Q: The site on this DUF2288 domain-containing protein from Geobacteraceae mixes greasy leucines and a methionine with charged side chains and exposed backbone. How does an antibody Fv cover the greasy parts while satisfying the polar ones?

Target: MSAIKEELATKIDSTDWLSLRAHLERGGVIIVDPMLDLAEVGAAVANDEVKTVERWLLSGLLSKPSAEQIQAWDAESGKSFLCLIVSPYVLAQEERPVKG

Starting Fv: VH: DVQLQESGPSLVKPSQTLSLTCSVTGDSVTNYILSWIRKFPGNRLEYMGYVTFDGGPNYNPSLKSRISITRDTSKNQYYLDLNSVTTEDTATYYCANLVQRYWGQGTLVTVSA VL: DIVLTQSPATLSVTPGNSVSLSCRASQSVDFFLHWYQQKSHESPRLLIKYSLFLESGIPSRFRGRGRGTRFRLSINSVETEDFGMYFCQQLYGFTLTFGGGTKLEIK

A model of the two together, with the target as the first chain:
């Protein structure tokens, strides 16, 4: 586990959809599939690991929000995301159930 | 909600360029990695290439000397040009998004004299 | 290129029975493998993404498993609507490739 991954993990924060939606209009929001570790994705982006990021994009594990997703999230009450800012990108992952 | 539709000629002569258009409705082409895939007689599928969010292409190496994939964000379309075709390029051509969730209906292109 | 070998080429089954389709990769693709169904005169339909995960709207009688080089698609209690072609696709390499397909037909 890299030092940069550990640092980024401390910067992950929960954000409601309305706040994320406002940022969406500026571009740079990337949706991270639940199968991936958000801090690991952040580290790969921060370290400019071009081939790794391209593989995730091509396979669909990273994506831009689709119009269909935005419509569904607009209709959900209380929708939230885990977010990690790696400028100029906002990496957003749908929040999993709270651990007991 | 998102729809993809292929258009273009159904018949192309050998040595000519095959040109197809994919029209996208329901969302912007800039939100997707969009690809061209073809199905040969006999059911073999071949991934031809894709265009990234910023419009940069990536091509199957077997086609890279003959293929061009481009897009026009103002028309919300992306395009396939395949040069110097032969009868072996006869196939059904599909446009599709990255995870293959949305596929066009496909268009059969026959290459013959 | 990463070659995907599907077997068998044709599988005949009586509705109600269960089947399993195989896809073998020439090198590891980790979990980056999708399964598609294609019926006559239709576009391919995504069934299973990333080897394991059922796509929204796909019946639970479809199940995927495998990681690395060996993958299987199971259909429990085949229904008449399930007959058609099944393809695996790898998304690990930058040149994406498909398997040759398995035709599922009525016995």
């Amino acid at each position: 586990m890299s030092a940069i991954k550990e640092e980024l993990a401390t910067k992950i924060d929960s954000t409601d959809w309305l706040s994320l939606r406002a940022h969406l209009e500026r571009g740079g929001v990337i949706i991270v599939d639940p199968m991936l570790d958000l801090a690991e994705v952040g580290a790969a982006v921060a370290n400019d690991e071009v081939k790794t990021v391209e593989r995730w994009l091509l396979s669909g594990l990273l994506s831009k929000p689709s119009a269909e997703q935005i419509q569904a999230w607009d209709a959900e009450s209380g929708k939230s995301f885990l977010c990690l800012i790696v400028s100029p990108y906002v990496l957003a992952q749908e929040e999993r159930p709270v651990k007991g | 909600d998102v729809q993809l539709q292929e258009s273009g000629p159904s018949l192309v002569k050998p040595s000519q360029t095959l040109s197809l258009t994919c029209s996208v409705t329901g969302d912007s082409v800039t939100n997707y990695i969009l690809s061209w895939i073809r199905k040969f007689p006999g059911n073999r599928l071949e991934y031809m290439g894709y265009v990234t969010f910023d419009g940069g292409p990536n091509y199957n190496p077997s086609l890279k000397s003959r293929i061009s994939i481009t897009r026009d964000t103002s028309k919300n379309q992306y395009y396939l040009d395949l040069n110097s075709v032969t009868t072996e390029d006869t196939a059904t051509y599909y446009c599709a998004n990255l995870v293959q969730r949305y596929w066009g209906q496909g268009t059969l292109v026959t290459v013959s004299a | 290129d990463i070659v995907l070998t599907q077997s068998p080429a044709t599988l005949s089954v009586t509705p109600g029975n269960s089947v399993s389709l195989s896809c073998r990769a020439s090198q590891s693709v980790d979990f980056f493998l999708h399964w598609y169904q294609q019926k006559s005169h239709e576009s391919p339909r995504l069934l299973i993404k990333y080897s394991l995960f059922l796509e929204s709207g796909i019946p639970s009688r479809f199940r995927g498993r495998g990681r690395g080089t060996r993958f299987r698609l199971s259909i429990n209690s085949v229904e008449t609507e399930d007959f058609g072609m099944y393809f695996c696709q790898q998304l690990y390499g930058f040149t994406l490739t498909f398997g040759g397909g398995t035709k599922l037909e009525i016995k």

A: Each swap tests that balance. All structures and binding outcomes here are predictions from modelled complexes, not measurements. Numbering runs sequentially along each chain.

Q: Do heavy-chain V to S at position 99 and Q to R at position 100 make a better or worse binder?

A: A worse one, as predicted. In CDR-H3, V99 only grazes target S59 and G60, and Q100 has no steady contact. The variant cannot be placed confidently, so contacts offer no explanation.

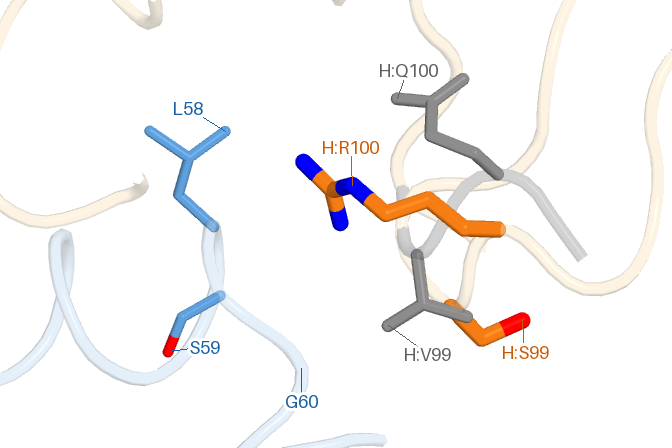
Heavy-chain V99 to S and Q100 to R near target L58, S59 and G60, with old side chains gray, new ones orange and target residues blue. The close-ups each come from a single predicted structure, whose polar contacts are dashed; the discussion ignores those that don't recur across predictions.

Q: With heavy-chain F to W at position 53 and V to S at 99, is binding stronger or weaker?

A: Predicted binding is far weaker. F53 in CDR-H2 rests against target L57 and K64. Tryptophan is bulkier, but without a reliable pose neither swap can be singled out.

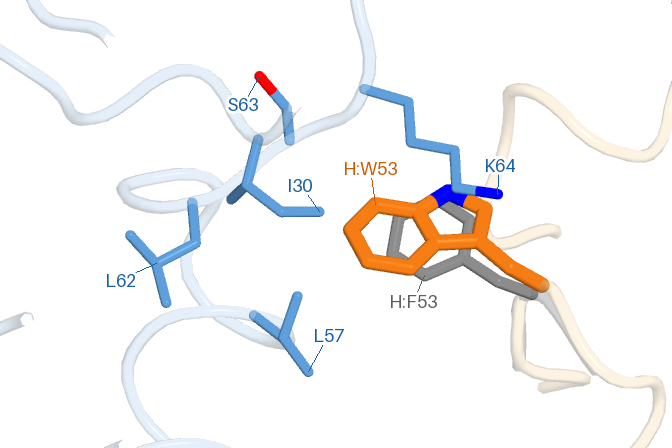
Heavy-chain F53 to W near target I30, L57 and K64.

Q: Do light-chain F to Y at position 32 and F to S at 94 improve, impair or maintain binding?

A: They likely maintain it, by prediction. Y32 keeps the ring's contacts with target R55, S59 and L61. S94 gives up packing against target K51, E54 and L58, at no evident net cost. The starting design remains the lead.

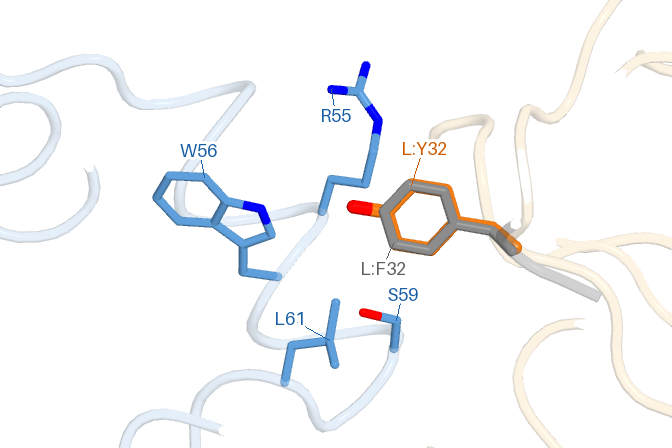
Light-chain F32 to Y near target R55, S59 and L61.

Q: Any benefit from heavy-chain R to H at position 101 with light-chain F to S at 94?

A: None; they are a large predicted liability. R101 forms a salt bridge with target E68, which a shorter, mostly neutral histidine would struggle to replace. Losing that and the F94 ring together may be too much, though no trustworthy pose emerges.

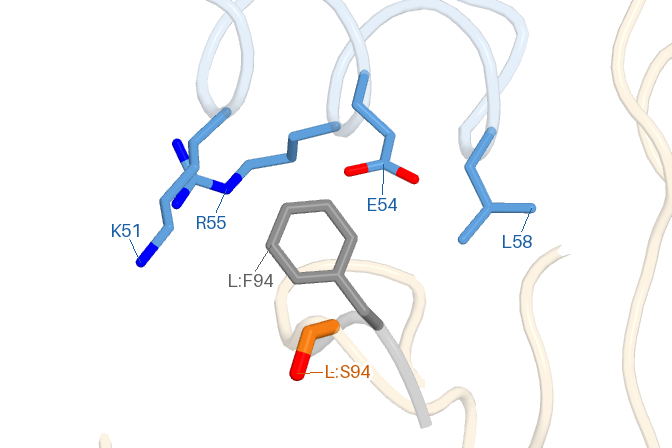
Light-chain F94 to S near target K51, E54 and L58.

Q: Do light-chain Y to V at position 50 and G to A at 93 leave binding better or worse?

A: Better, in the model, and this becomes the current lead. Y50 in CDR-L2 lies against target M35, S59 and L61 and hydrogen-bonds to the backbone of the last two. V50 keeps only L61, and A93 has no steady contact.

Nearby, light-chain F32 gains target W56, H34 gains target S59, and L91 shifts from target S59 to L58. Light-chain F31 loses target L61, and heavy-chain Y32 loosens from target S66. The smaller valine may let the interface resettle, though alanine could contribute by stiffening CDR-L3.

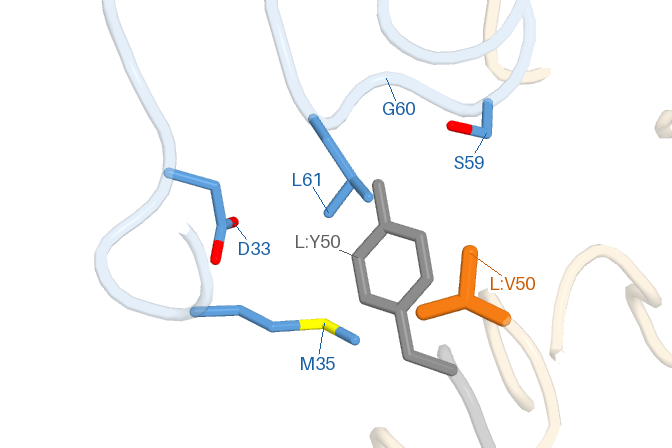
Light-chain Y50 to V near target M35, S59 and L61.

Q: Is heavy-chain Y to N at position 32, with light-chain F to S at 94, likely to be harmful?

A: Yes, harm is predicted. Y32 only brushes target S66, whereas F94 now covers target K51, E54, R55 and L58. Neither replacement holds a contact. The lost F94 packing seems the likelier cost, although the starting design tolerates that swap with a different partner.

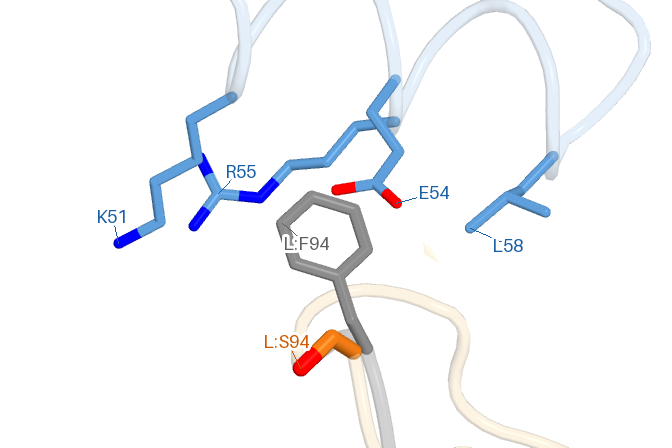
Light-chain F94 to S near target K51, E54, R55 and L58.

Q: Do heavy-chain V to S at position 99 and light-chain Y to W at 92 make a better or worse binder?

A: A better predicted binder, and the new lead. V99 packs against target G60, while S99 sits lightly by L58, S59 and G60, where a hydroxyl could suit exposed backbone. W92 keeps tyrosine's packing and backbone hydrogen bond to target R55, offering a broader ring. Either swap could be responsible.

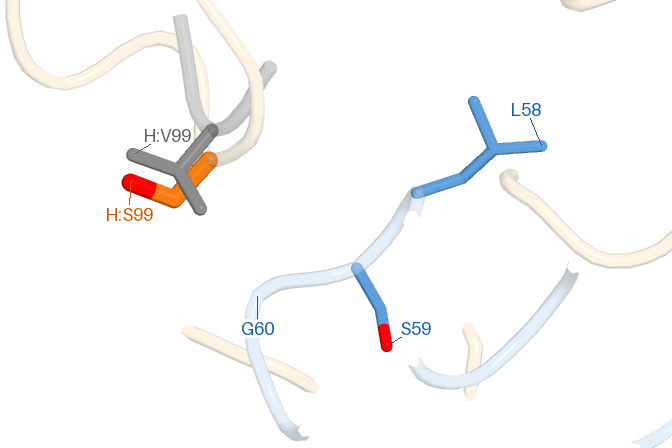
Heavy-chain V99 to S near target L58, S59 and G60.

Q: Is a variant with heavy-chain F to W at position 53 and light-chain V to Y at 50 stronger or weaker than the current lead?

A: Far weaker, by prediction. F53 touches target L57 and K64, and V50 here touches target M35 and L61. Both swaps add bulk, but no confident pose shows what that does.

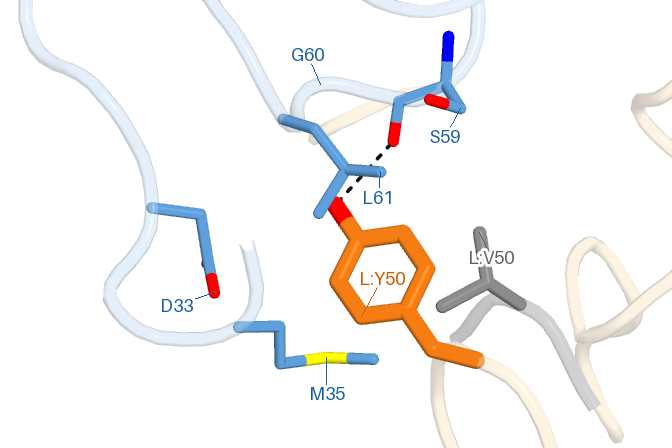
Light-chain V50 to Y near target M35, S59 and L61.

Q: Do heavy-chain Y to F at position 102 and light-chain F to L at 94 improve, impair or maintain binding?

A: They are expected to impair it. F102 lacks the hydroxyl that hydrogen-bonds to target E68. L94 reaches only target E54, losing K51, R55 and L58. Heavy-chain L98 also replaces I33 against target L58. Both direct losses plausibly matter.

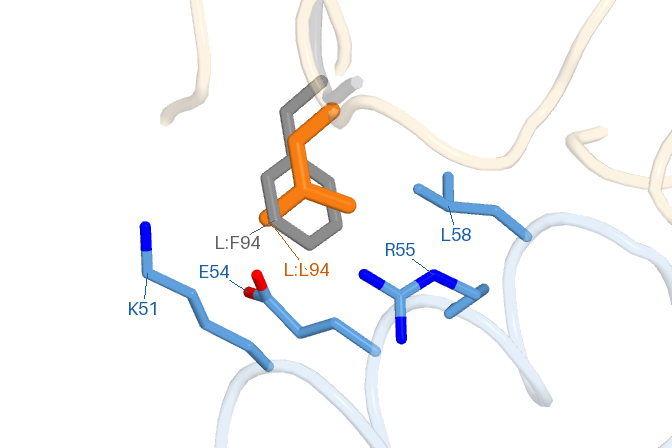
Light-chain F94 to L near target K51, E54, R55 and L58.

Q: Any benefit from heavy-chain D to E at position 27 with light-chain F to W at 53?

A: No predicted benefit or harm, so the lead stands. E27 retains the hydrogen bond to target A67's backbone but loses packing against S66 and A67. W53 loses target M35. These packing contacts appear dispensable.

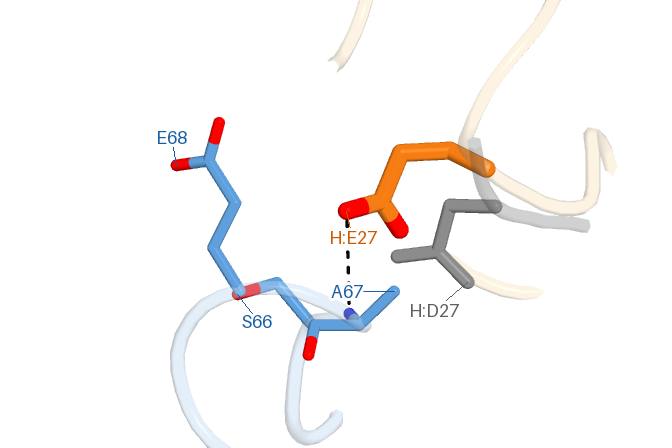
Heavy-chain D27 to E near target S66 and A67.

Q: Do heavy-chain L to I at position 98 and light-chain V to Y at 50 leave binding better or worse?

A: Far worse, as modelled. I98 loses a faint touch on target L58. Y50 regains target S59, including a backbone hydrogen bond, and light-chain F32 gains target L61. However, light-chain H34 loses target S59, and light-chain K49 loses its salt bridge to target D33. Tyrosine may displace useful neighbors, though isoleucine's branching could also disturb CDR-H3.

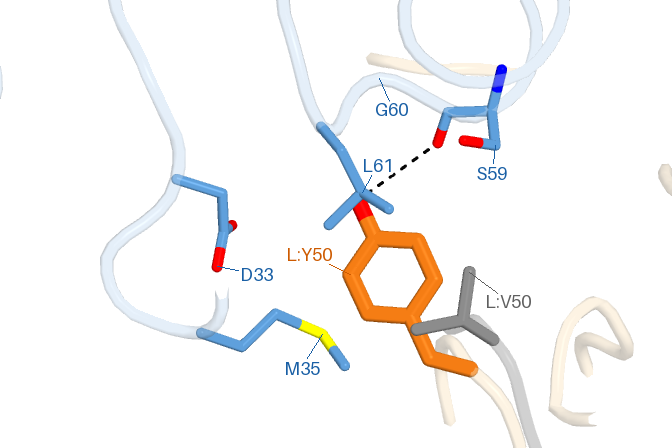
Light-chain V50 to Y near target D33, S59 and L61.

Q: Are heavy-chain N to D at position 31 and Y to H at 32 likely to be harmful?

A: No, they are predicted to be neutral, and neither is kept. N31 skims target K64 and P65, while D31 packs against K64. H32 drops a marginal contact with target S66. These small CDR-H1 changes seem to matter little.

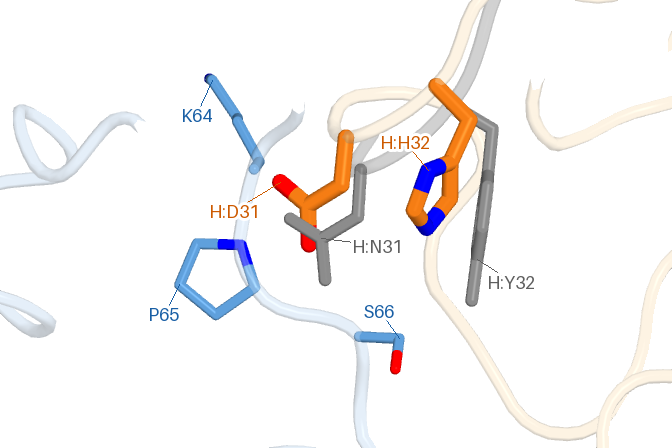
Heavy-chain N31 to D and Y32 to H near target K64, P65 and S66.

Q: Do heavy-chain N to D at position 31 and light-chain F to L at 32 make a better or worse binder?

A: A worse one, by prediction. D31 now forms a salt bridge with target K64, but L32 keeps only target R55, losing W56 and S59. Heavy-chain L98 again replaces I33 against target L58. Since D31 also appears in a neutral variant, losing the flat ring is the likelier cause.

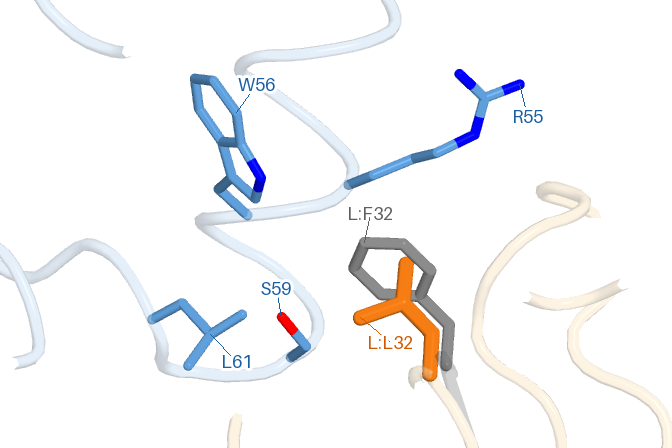
Light-chain F32 to L near target R55, W56 and S59.

Q: With heavy-chain L to Q at position 98 and light-chain L to T at 52, is binding stronger or weaker?

A: Predicted binding is stronger, making this the current lead. Q98 trades a glancing contact with target L58 for one with S63. Light-chain position 52 has no steady contact either way. Both swaps replace greasy side chains with polar ones, but the contacts do not explain the gain.

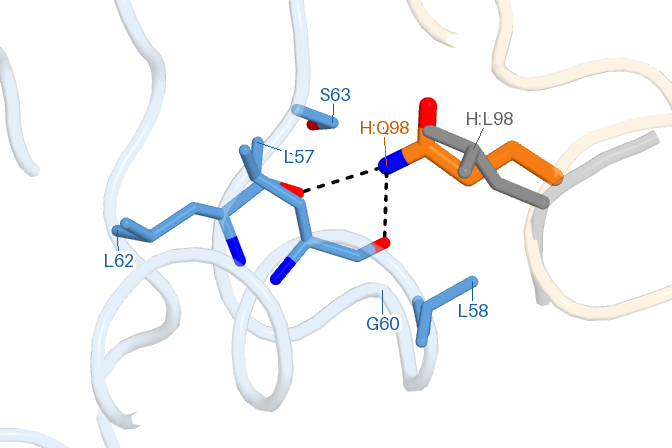
Heavy-chain L98 to Q near target L58 and S63.

Q: Do heavy-chain I to L at position 33 and T to N at 52 improve, impair or maintain binding?

A: They are expected to maintain it, leaving the lead unchanged. L33 covers target L57 and L58 as isoleucine does, suggesting either hydrophobic shape fits. N52 loses a slight touch on target E54, and light-chain L91 gains target S59.

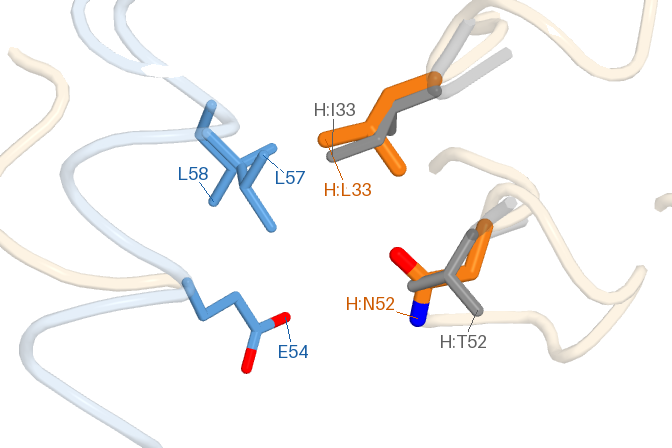
Heavy-chain I33 to L and T52 to N near target E54, L57 and L58.

Q: Any benefit, on this lead, from heavy-chain F to W at position 53 with light-chain V to Y at 50?

A: None; the pair is a predicted liability. W53 keeps target L57 and K64 and adds I30. Y50 adds target M35 and S59, and light-chain F32, L91 and L96 gain contacts. Yet light-chain H34, K49 and F94 lose target S59, D33 and L58 respectively. The new packing apparently fails to compensate.

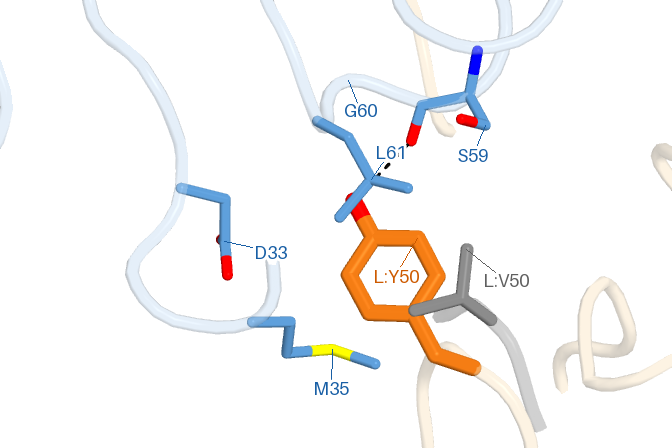
Light-chain V50 to Y near target D33, M35 and S59.

Q: Do heavy-chain R to H at position 101 and light-chain V to Y at 50 leave binding better or worse?

A: Neither; predicted binding is about equal. R101 has no steady contact in this lead, so histidine has no salt bridge to break. Y50 hydrogen-bonds to the backbone of target S59 and L61, with the same neighboring gains and losses as in the previous variant. Those losses are therefore not always costly, and tyrosine's effect seems to depend on context.

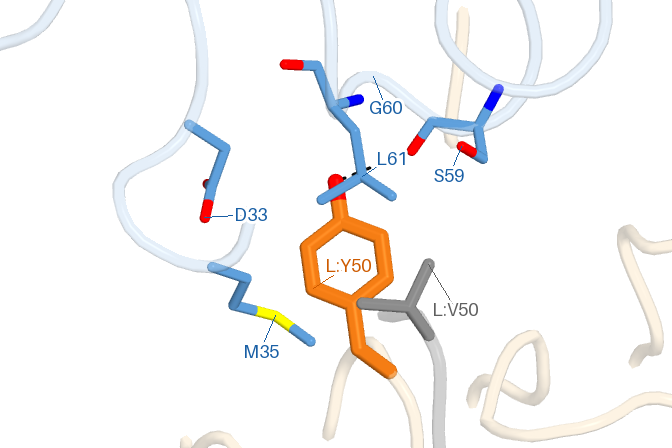
Light-chain V50 to Y near target D33, S59 and L61.

Q: Which design is best overall?

A: The lead carrying heavy-chain Q98 and S99 with light-chain V50, T52, W92 and A93. It is predicted to bind far better than the start, with a confidently modelled interface.

Final Fv: VH: DVQLQESGPSLVKPSQTLSLTCSVTGDSVTNYILSWIRKFPGNRLEYMGYVTFDGGPNYNPSLKSRISITRDTSKNQYYLDLNSVTTEDTATYYCANQSQRYWGQGTLVTVSA VL: DIVLTQSPATLSVTPGNSVSLSCRASQSVDFFLHWYQQKSHESPRLLIKVSTFLESGIPSRFRGRGRGTRFRLSINSVETEDFGMYFCQQLWAFTLTFGGGTKLEIK

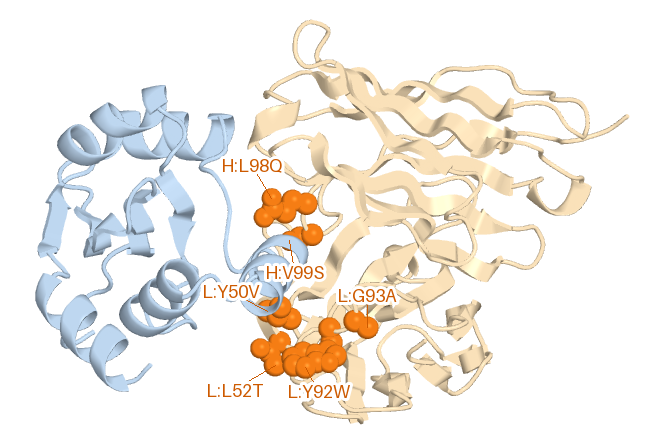
The final complex, with target pale blue, binder pale orange and side chains that differ from the start as orange spheres.

Q: What does this target want from a binder?

A: The predictions favor aromatic cover along the target's K51 to S59 helix, from light-chain F32, W92 and F94. Target L57 and L58 suit hydrophobic partners: heavy-chain I33 or L33, Y50 and F53, and light-chain L91. Light-chain F31 and compact V50 cover target L61.

Around that core, they favor matched polar groups. Heavy-chain Y50 and Y102 hydrogen-bond to target E54 and E68, and light-chain K49 pairs with target D33. Heavy-chain S99 bonds to the backbone of target S59 and G60, and D27 to that of A67.

They argue against shrinking the rings at light-chain 32 and 94, removing the heavy-chain Y102 hydroxyl, or enlarging heavy-chain 53 or light-chain 50. Because swaps come in pairs, these individual preferences remain inferences, and extra contacts alone do not ensure better predicted binding.